# Side-chain changes in a nanobody against an isoprenyl transferase

This site on an isoprenyl transferase from Erysipelotrichia mixes nonpolar side chains with acidic and basic ones across helices, loops and a strand. The chemical problem is to cover the greasy parts without paying too much to strip water from the polar groups between them.

Target sequence: MVKHVAMIMDGNGRWAKAKGFERTKGHKAGAETIRTIALEANRLGIEALTLYAFSTENWKRPPKEVEYLCKLPKMFFNKYIKELKENNIKVMHIGELERFPSDTVKVILEAERQTIDNTGLKLVIAINYGSRREITLAAQQYAKDVLAGKQSLEIDEATFGSYMMTNGLPEIDLLVRTSGEKRLSNFLLWQLAYAEFVFVDYAWPELDETRFREIIEEFNHRERRFGGV

Starting nanobody: QVQLVETGGGLVQPGGSLRLSCTASGFDFGIYVMNWVRQAPGKGLEWLSGIYYFGDKTYYVDSVKGRFTISRDNAKNTLYLQMNSLQPDDTAVYFCARLRSHAIFSLPNLDYWGQGTQVTVSS

Folding the sequences together gives this model.
Amino acid sequence: MVKHVAMIMDGNGRWAKAKGFERTKGHKAGAETIRTIALEANRLGIEALTLYAFSTENWKRPPKEVEYLCKLPKMFFNKYIKELKENNIKVMHIGELERFPSDTVKVILEAERQTIDNTGLKLVIAINYGSRREITLAAQQYAKDVLAGKQSLEIDEATFGSYMMTNGLPEIDLLVRTSGEKRLSNFLLWQLAYAEFVFVDYAWPELDETRFREIIEEFNHRERRFGGV
Amino acid sequence: QVQLVETGGGLVQPGGSLRLSCTASGFDFGIYVMNWVRQAPGKGLEWLSGIYYFGDKTYYVDSVKGRFTISRDNAKNTLYLQMNSLQPDDTAVYFCARLRSHAIFSLPNLDYWGQGTQVTVSS
């Protein structure tokens, strides 16, 4: 059974443009898909779902779009936190929150506080996250720990892996990316070393419970055929 | 630059109490999970307690549960540890430490540490 699914949520803007909508309507539709997939992953007994919500590269977008993107987590949690909490979903984040507006940060942290004791799906939102930045921070912390006498000079992969922001989560089984691109875009480079990759052509707003279940069933079929465990 | 400064250590008799303080500067204190860790003579680091952003969710290692109380005052950028019913095996250097910006309590995830304050429990 799949334990941890990571998803790159691509295609919101293209979906909106194809329908004649403003780009912001694409992002709202994408947020509704997050709710749908989180609830379905939880129902299926998946342990963790990690979603690429805001990359370190997103700061390069037009200023008005960046301003709107920074408000999306606040809008999402204000709308859905009660439902997530009542469904026993545990909210978590990875990435560097200090660069976001303080009101958005407070809403994210409140969502985590309200769900800290929940035991269902761990919904992990990657916000201002980039894998190369994560690995750089891990190396810096490792070096600081060695200089302080708290860590050995000789370590193994498991020890260095414990410096990743995802430490404590199950290993990632499956990466899914929507909207046709077949690349990682600086997402979870360390953590994906042994994951299966699924790339689909439809946009993130077009993903629903049925399509999600089909992806999960395909993964489970690969495992039953002596997948590389 | 991130700074954490512990105060309040000292010598106390068995059964006594101490209150440790940790003053933070150089970062937005109110958005970080904060922790206490100790190191007894000749031993490794032992995580003791953690406290979430708003101060209402707290966690403890079993050996201190019921005796130690972690708290924080975000307006003063200060973390506290109230230690009651102290015993000789509580003798250690006590460190204040900041958890990196994700919520899993573990020693590798503590990115900034204070210099520590000595607590000695003896007759």

All structures here are computer predictions, and the outcomes are calculated from their interfaces rather than measured. Numbering runs sequentially along each chain, not by an antibody scheme. Each round changes the working design, meaning the best binder so far, and is compared with it.

## Round 1: asparagine in place of His102

If asparagine in place of His102 is tested, it is predicted to come out about level with the starting design. In CDR3, histidine rests against the target's Ile94 and Met165, whereas asparagine contacts the target's His93 and hydrogen-bonds to its backbone. That looks like an even trade, and His102 stays.

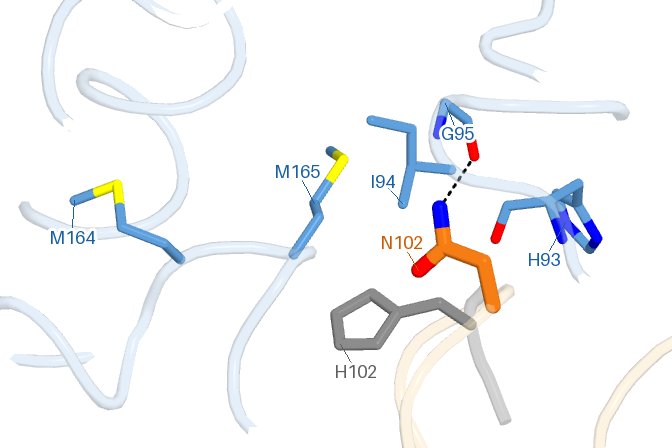
Asparagine (orange) in place of His102 (gray), with target residues including His93, Ile94 and Met165 in blue. Here and below, any dashes link polar atoms that lie close in one sampled model; the text counts only contacts that most of the models share.

## Round 2: methionine in place of Tyr52, glycine in place of His102

Methionine in place of Tyr52, together with glycine in place of His102, gets flagged for a large predicted affinity gain. In CDR2, methionine keeps tyrosine's contact with the target's Ile116 and adds Arg113. Glycine gives up histidine's packing and only grazes the target's Met92, His93 and Glu112.

Nearby, binder Ser101 gains a hydrogen bond to target His93, and binder Asn109 gains one to the backbone of target Asn167, while bonds to the target's Gly95 and Tyr163 disappear. Glycine may let CDR3 settle differently, but neither change can take sole credit. Both carry forward.

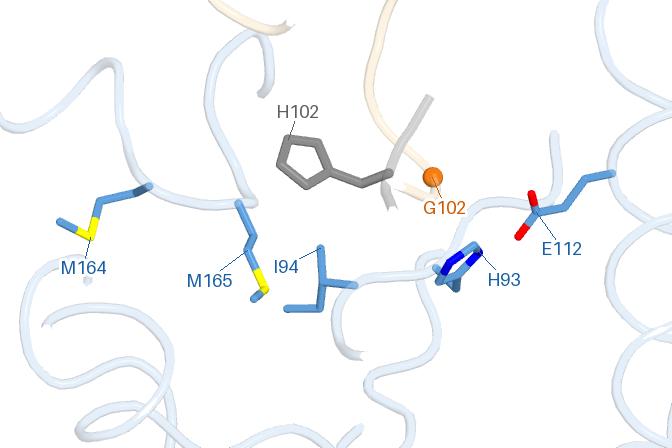
Glycine in place of His102, with the target's His93, Ile94, Glu112 and Met165.

## Round 3: phenylalanine in place of Ser101

The variant with phenylalanine in place of Ser101 shows a large predicted affinity loss. This CDR3 serine hydrogen-bonds to the target's His93. With phenylalanine, the binder cannot be placed reliably, so blaming the bulky ring or missing hydroxyl is only an inference. Ser101 stays.

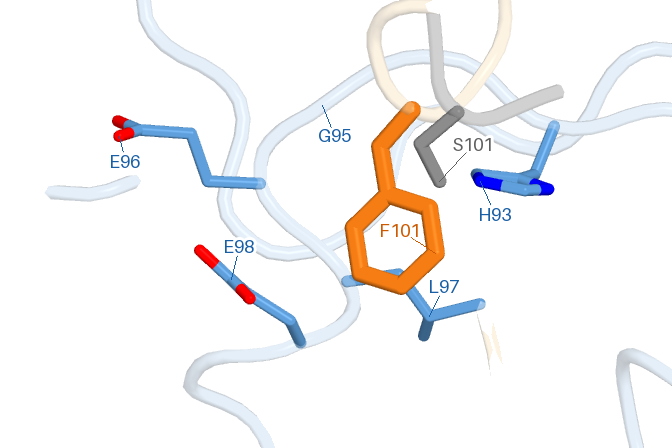
Phenylalanine in place of Ser101, with the target's His93, Gly95 and Leu97.

## Round 4: leucine in place of Tyr53, phenylalanine in place of Tyr112

Here's what leucine in place of Tyr53 and phenylalanine in place of Tyr112 do to this binder: they sharply lower its predicted affinity. Tyr53 in CDR2 lies against the target's Leu109 and Arg113 and hydrogen-bonds to their backbone. Tyr112 in CDR3 touches and hydrogen-bonds to the target's Lys144.

Both hydroxyls go at once, and the modelled complex is too uncertain to show which change matters. Neither is kept.

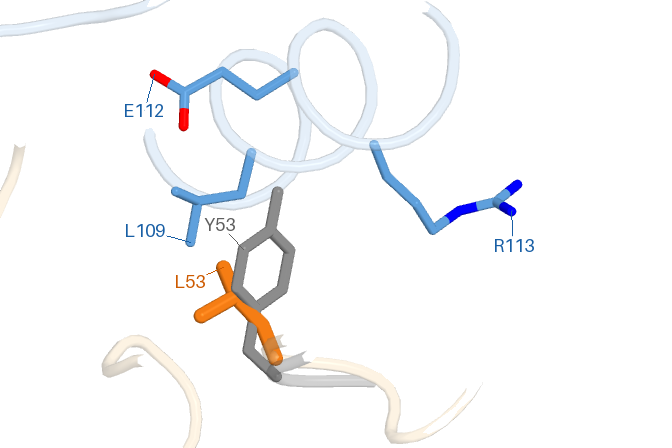
Leucine in place of Tyr53, with the target's Leu109, Glu112 and Arg113.

## Round 5: glutamine in place of Gly102

With glutamine in place of Gly102, the modelled complex seems more loosely bound. Where glycine makes little contact, glutamine reaches the target's His93, Ile94 and Met165. Meanwhile, binder Arg100 shifts from target Met165 to Tyr163, and binder Asn109 loses its bond to the backbone of target Asn167. Accommodating a side chain may cost the loop more than the packing returns, and Gly102 stays.

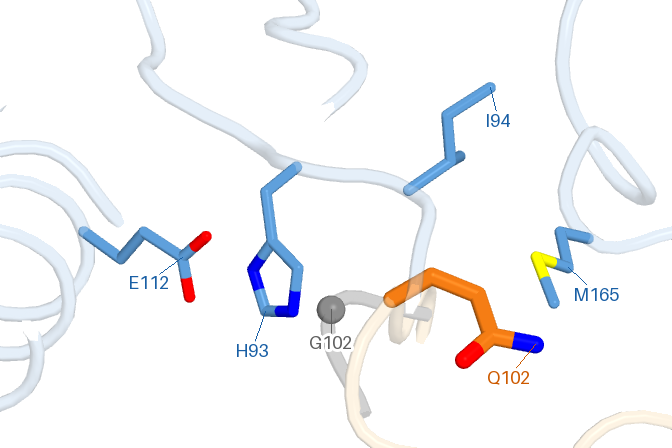
Glutamine in place of Gly102, with the target's His93, Ile94 and Met165.

## Round 6: glycine in place of Asn109

Glycine in place of Asn109 makes predicted binding stronger. The CDR3 asparagine hydrogen-bonds to the target's Asn167, while glycine has no lasting contact. Elsewhere, the binder's Ile31, Leu45 and Ile104 pick up the target's Val105, Lys150 and Asn167, respectively. Binder Met52 loses its packing, but a close approach between the positive charges of binder Lys57 and target Arg113 also disappears.

The benefit plausibly comes from how the whole binder sits. Gly109 joins the working design.

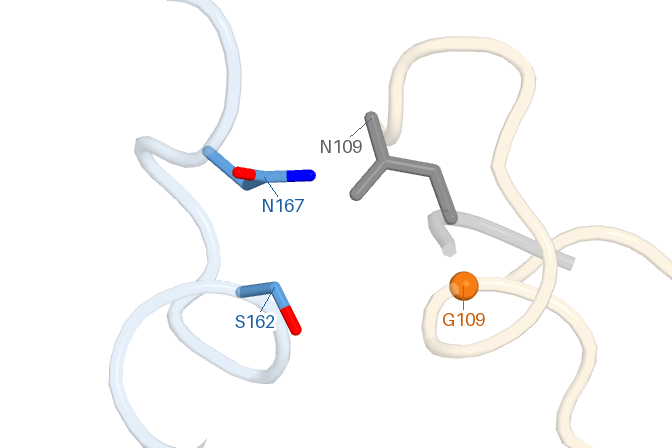
Glycine in place of Asn109, with the target's Ser162 and Asn167.

## Round 7: lysine in place of Ser101

If lysine in place of Ser101 is tested, it is expected to finish far behind the working design. Lysine loses the hydrogen bond to the target's His93 and merely brushes that residue, Gly95 and Met165. Binder Tyr32 also comes off target Glu98. Together with the phenylalanine result, this suggests a need for a small hydrogen-bonding residue, and serine stays.

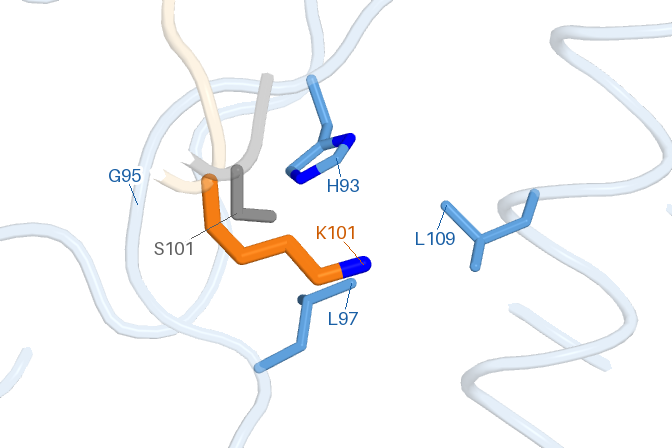
Lysine in place of Ser101, with the target's His93, Gly95 and Leu97.

## Round 8: proline in place of Ile104

The flag on proline in place of Ile104 is a predicted affinity loss. This CDR3 isoleucine covers Asn167 and Gly168 in a target loop, while proline reaches only Asn167. Reduced coverage or a stiffer backbone may outweigh a new hydrogen bond from binder Ser101 to the backbone of target Gly95. Ile104 stays.

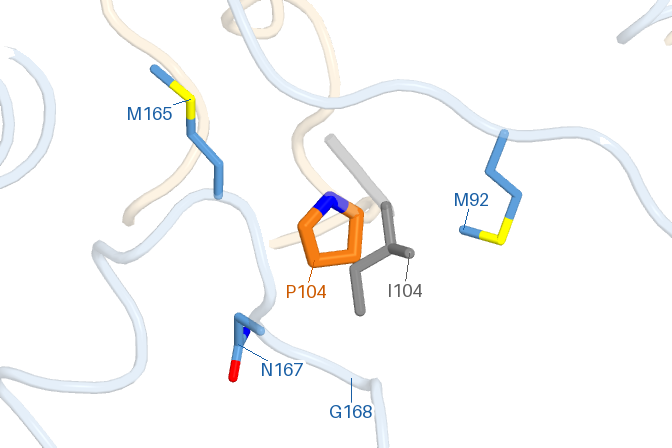
Proline in place of Ile104, with the target's Met92, Asn167 and Gly168.

## Round 9: aspartate in place of Gly30, glutamate in place of Asp56

Combining aspartate in place of Gly30 with glutamate in place of Asp56 gives a predicted affinity loss. In CDR1, position 30 goes from no stable contact to skimming the target's Leu109. In CDR2, glutamate still touches the target's Arg113 but loses aspartate's salt bridge. The extra carbon may misplace the charge, though the two changes cannot be separated here. Both are dropped.

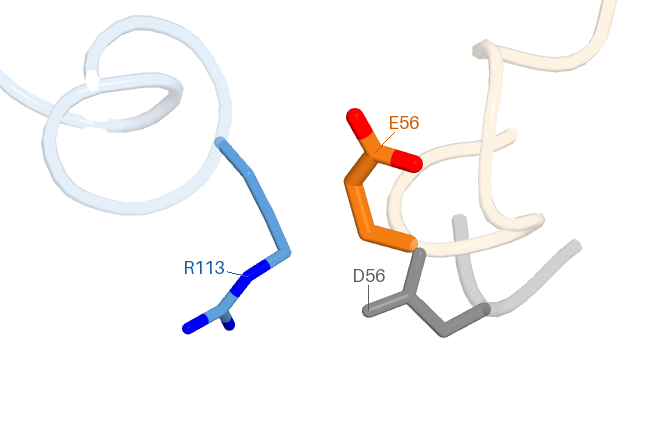
Glutamate in place of Asp56, with the target's Arg113.

## Round 10: proline in place of Tyr53

Here's what proline in place of Tyr53 does: it raises computed affinity. Tyrosine's packing and backbone hydrogen bond at the target's Leu109 disappear, and proline makes no persistent contact, but binder Met52 regains target Ile116.

The contacts hardly explain the gain. Proline restricts the backbone and may hold CDR2 in a useful shape, which the leucine of round 4 would not do in the same way. Pro53 carries forward.

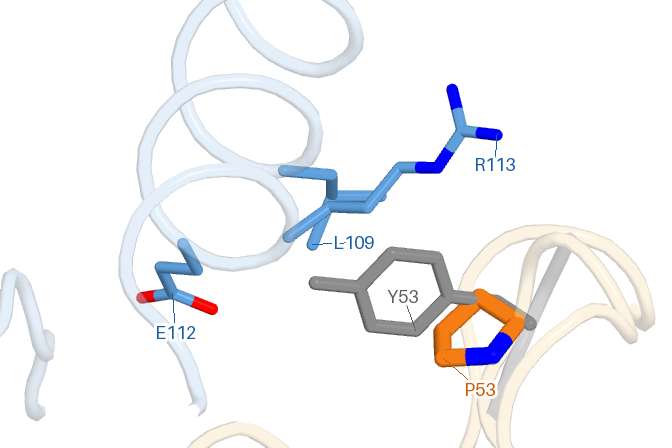
Proline in place of Tyr53, with the target's Leu109, Glu112 and Arg113.

## Round 11: leucine in place of Phe54

With leucine in place of Phe54, the predicted complex seems much more loosely bound. The CDR2 ring spans Leu109, Glu110 and Arg113 on a target helix, while leucine scarcely reaches the latter two. Both side chains are nonpolar, so the ring's breadth and flatness probably matter. Phe54 stays.

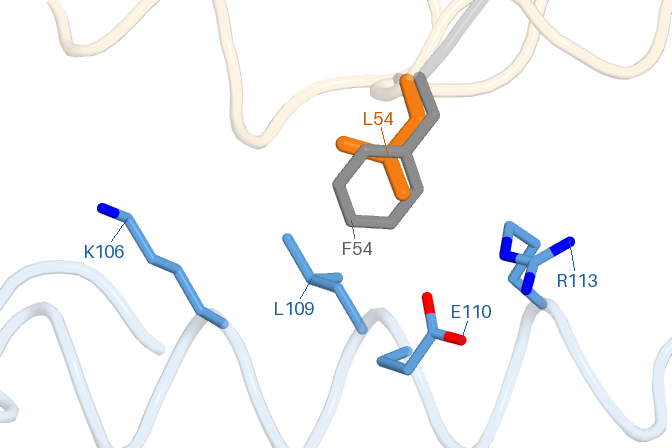
Leucine in place of Phe54, with the target's Leu109, Glu110 and Arg113.

## Round 12: glutamate in place of Tyr112

Glutamate in place of Tyr112 leaves predicted binding about the same. In the current working design, tyrosine only grazes the target's Lys144, whereas glutamate forms a salt bridge with it. The attraction may just repay the cost of taking water from both charges. Tyr112 stays.

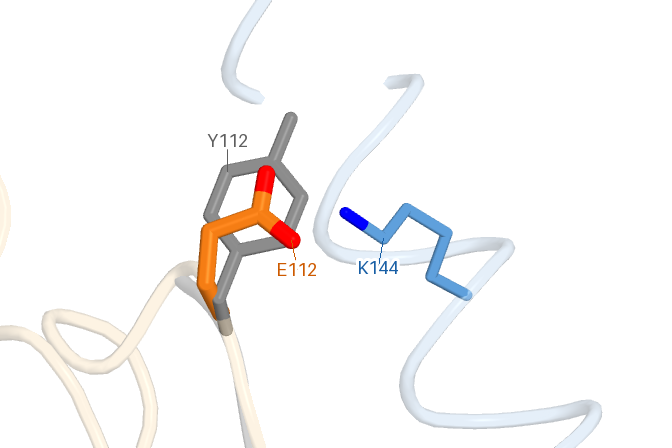
Glutamate in place of Tyr112, with the target's Lys144.

## Round 13: tyrosine in place of Gly102

Put to the test, tyrosine in place of Gly102 is predicted to trail the working design. The ring adds packing against the target's Ile94 and Met165, but binder Ser101 now bonds to target His93 through its backbone instead of its hydroxyl. As with glutamine, filling this space seems to disturb the neighbors. Glycine stays.

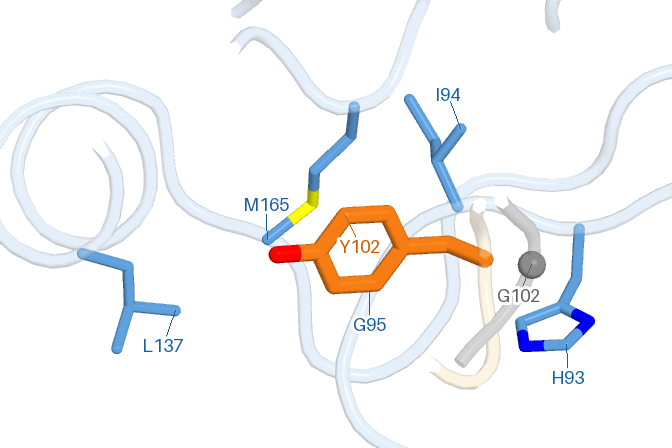
Tyrosine in place of Gly102, with the target's His93, Ile94 and Met165.

## Round 14: threonine in place of Asp56

Threonine in place of Asp56 draws a flag for a large predicted affinity loss. Packing and a salt bridge with the target's Arg113 dwindle to a glancing touch, and binder Phe54 loses target Glu110. New contacts from the binder's Pro53 and Ser101 apparently do not compensate. This suggests that the salt bridge matters, consistent with round 9, and Asp56 stays.

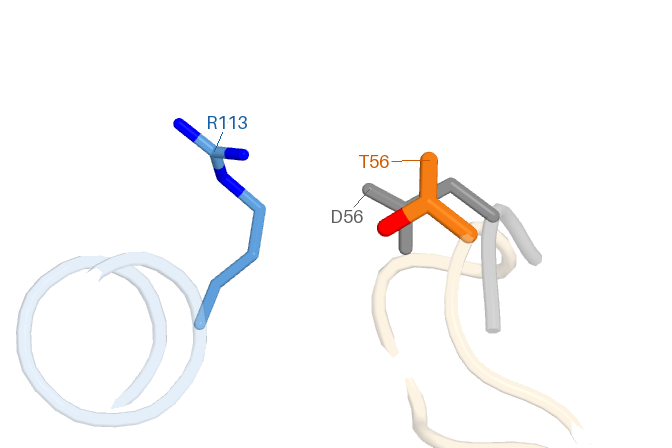
Threonine in place of Asp56, with the target's Arg113.

## Round 15: arginine in place of Tyr32 and of Phe54

The variant with arginine in place of both Tyr32 and Phe54 shows a steep predicted affinity loss. Tyr32 in CDR1 normally leans on the target's Glu98, while Phe54 covers the target helix around Arg113. No trustworthy binding arrangement emerges for the variant. Lost aromatic packing and repulsion from target Arg113 are possible causes, and neither change is kept.

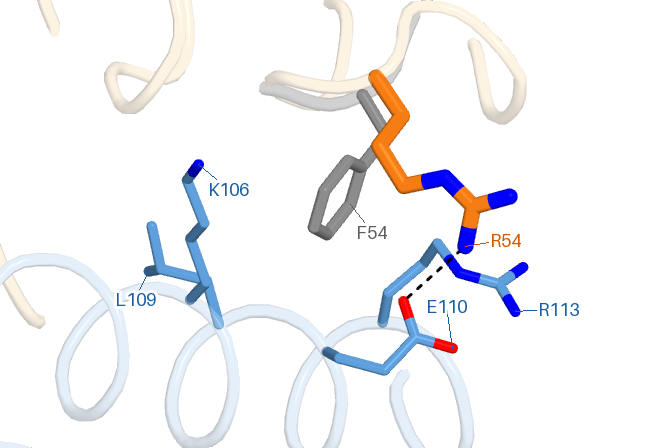
Arginine in place of Phe54, with the target's Lys106, Leu109, Glu110 and Arg113.

## Round 16: lysine in place of Gly102

Here's what lysine in place of Gly102 does: it greatly lowers modelled affinity. Unlike glycine, lysine hydrogen-bonds to the backbone of the target's Ser162 and Met164 and lies against Met165. However, binder Ser101 loses its bond to target His93, and binder Met52 leaves target Ile116. The new contacts appear to displace more useful ones, and Gly102 stays.

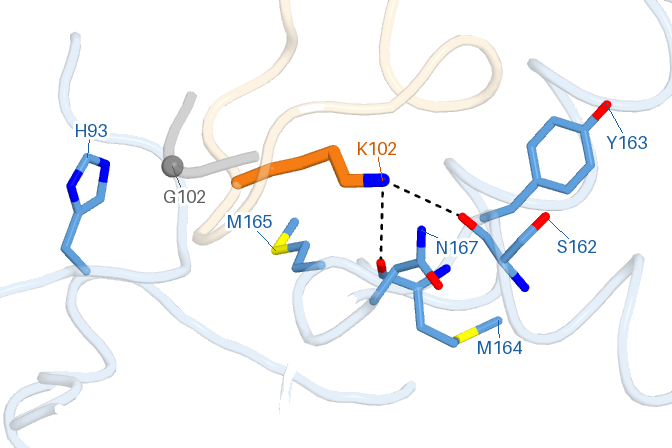
Lysine in place of Gly102, with the target's His93, Ser162, Met164 and Met165.

## Round 17: lysine in place of Tyr32

Lysine in place of Tyr32 makes predicted binding much weaker. A salt bridge replaces the ring's packing against the target's Glu98, but that glutamate loses both a backbone hydrogen bond from binder Asp28 and contact with binder Ile31. One charge pair seems a poor exchange for this CDR1 cluster. Tyr32 stays.

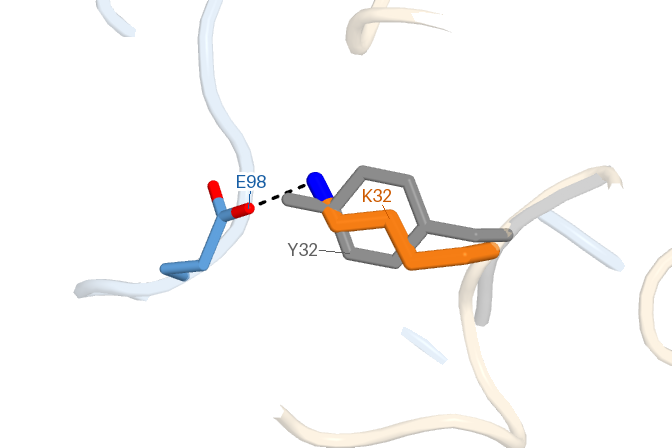
Lysine in place of Tyr32, with the target's Glu98.

## What this target wants from a binder

The best design in the series carries Met52, Pro53, Gly102 and Gly109. It is predicted to bind far better than the start, and its interface is modelled with confidence.

Final nanobody: QVQLVETGGGLVQPGGSLRLSCTASGFDFGIYVMNWVRQAPGKGLEWLSGIMPFGDKTYYVDSVKGRFTISRDNAKNTLYLQMNSLQPDDTAVYFCARLRSGAIFSLPGLDYWGQGTQVTVSS

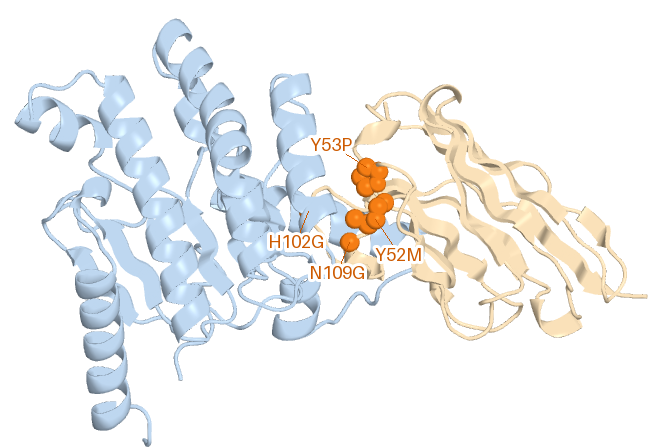
The final complex, with the target in pale blue, the binder in pale orange and the side chains that differ from the start as orange spheres.

In CDR2, the predictions favor an aromatic ring at 54 across the target's Leu109, Glu110 and Arg113, an aspartate at 56 paired with Arg113, and proline at 53. Binder Met52 and Lys57 meet target Ile116, with Lys57 also pairing with target Asp117, though neither is tested alone. In CDR1, the preference is for tyrosine at 32, joining Asp28 and Ile31 around the target's Glu98.

In CDR3, the predictions favor a small hydroxyl side chain at 101 for the target's His93, isoleucine at 104 over the target's Asn167 and Gly168, and glycine at 102 and 109. The binder's Arg100, Pro108, Leu110 and Asp111, with framework Leu45 and Trp113, complete the interface but are never varied.

The predictions argue against bulk at 101 or 102, proline at 104, removing the rings at 32 or 54, and losing the salt bridge at 56. A new contact or charge pair is best judged by what it costs the rest of the interface.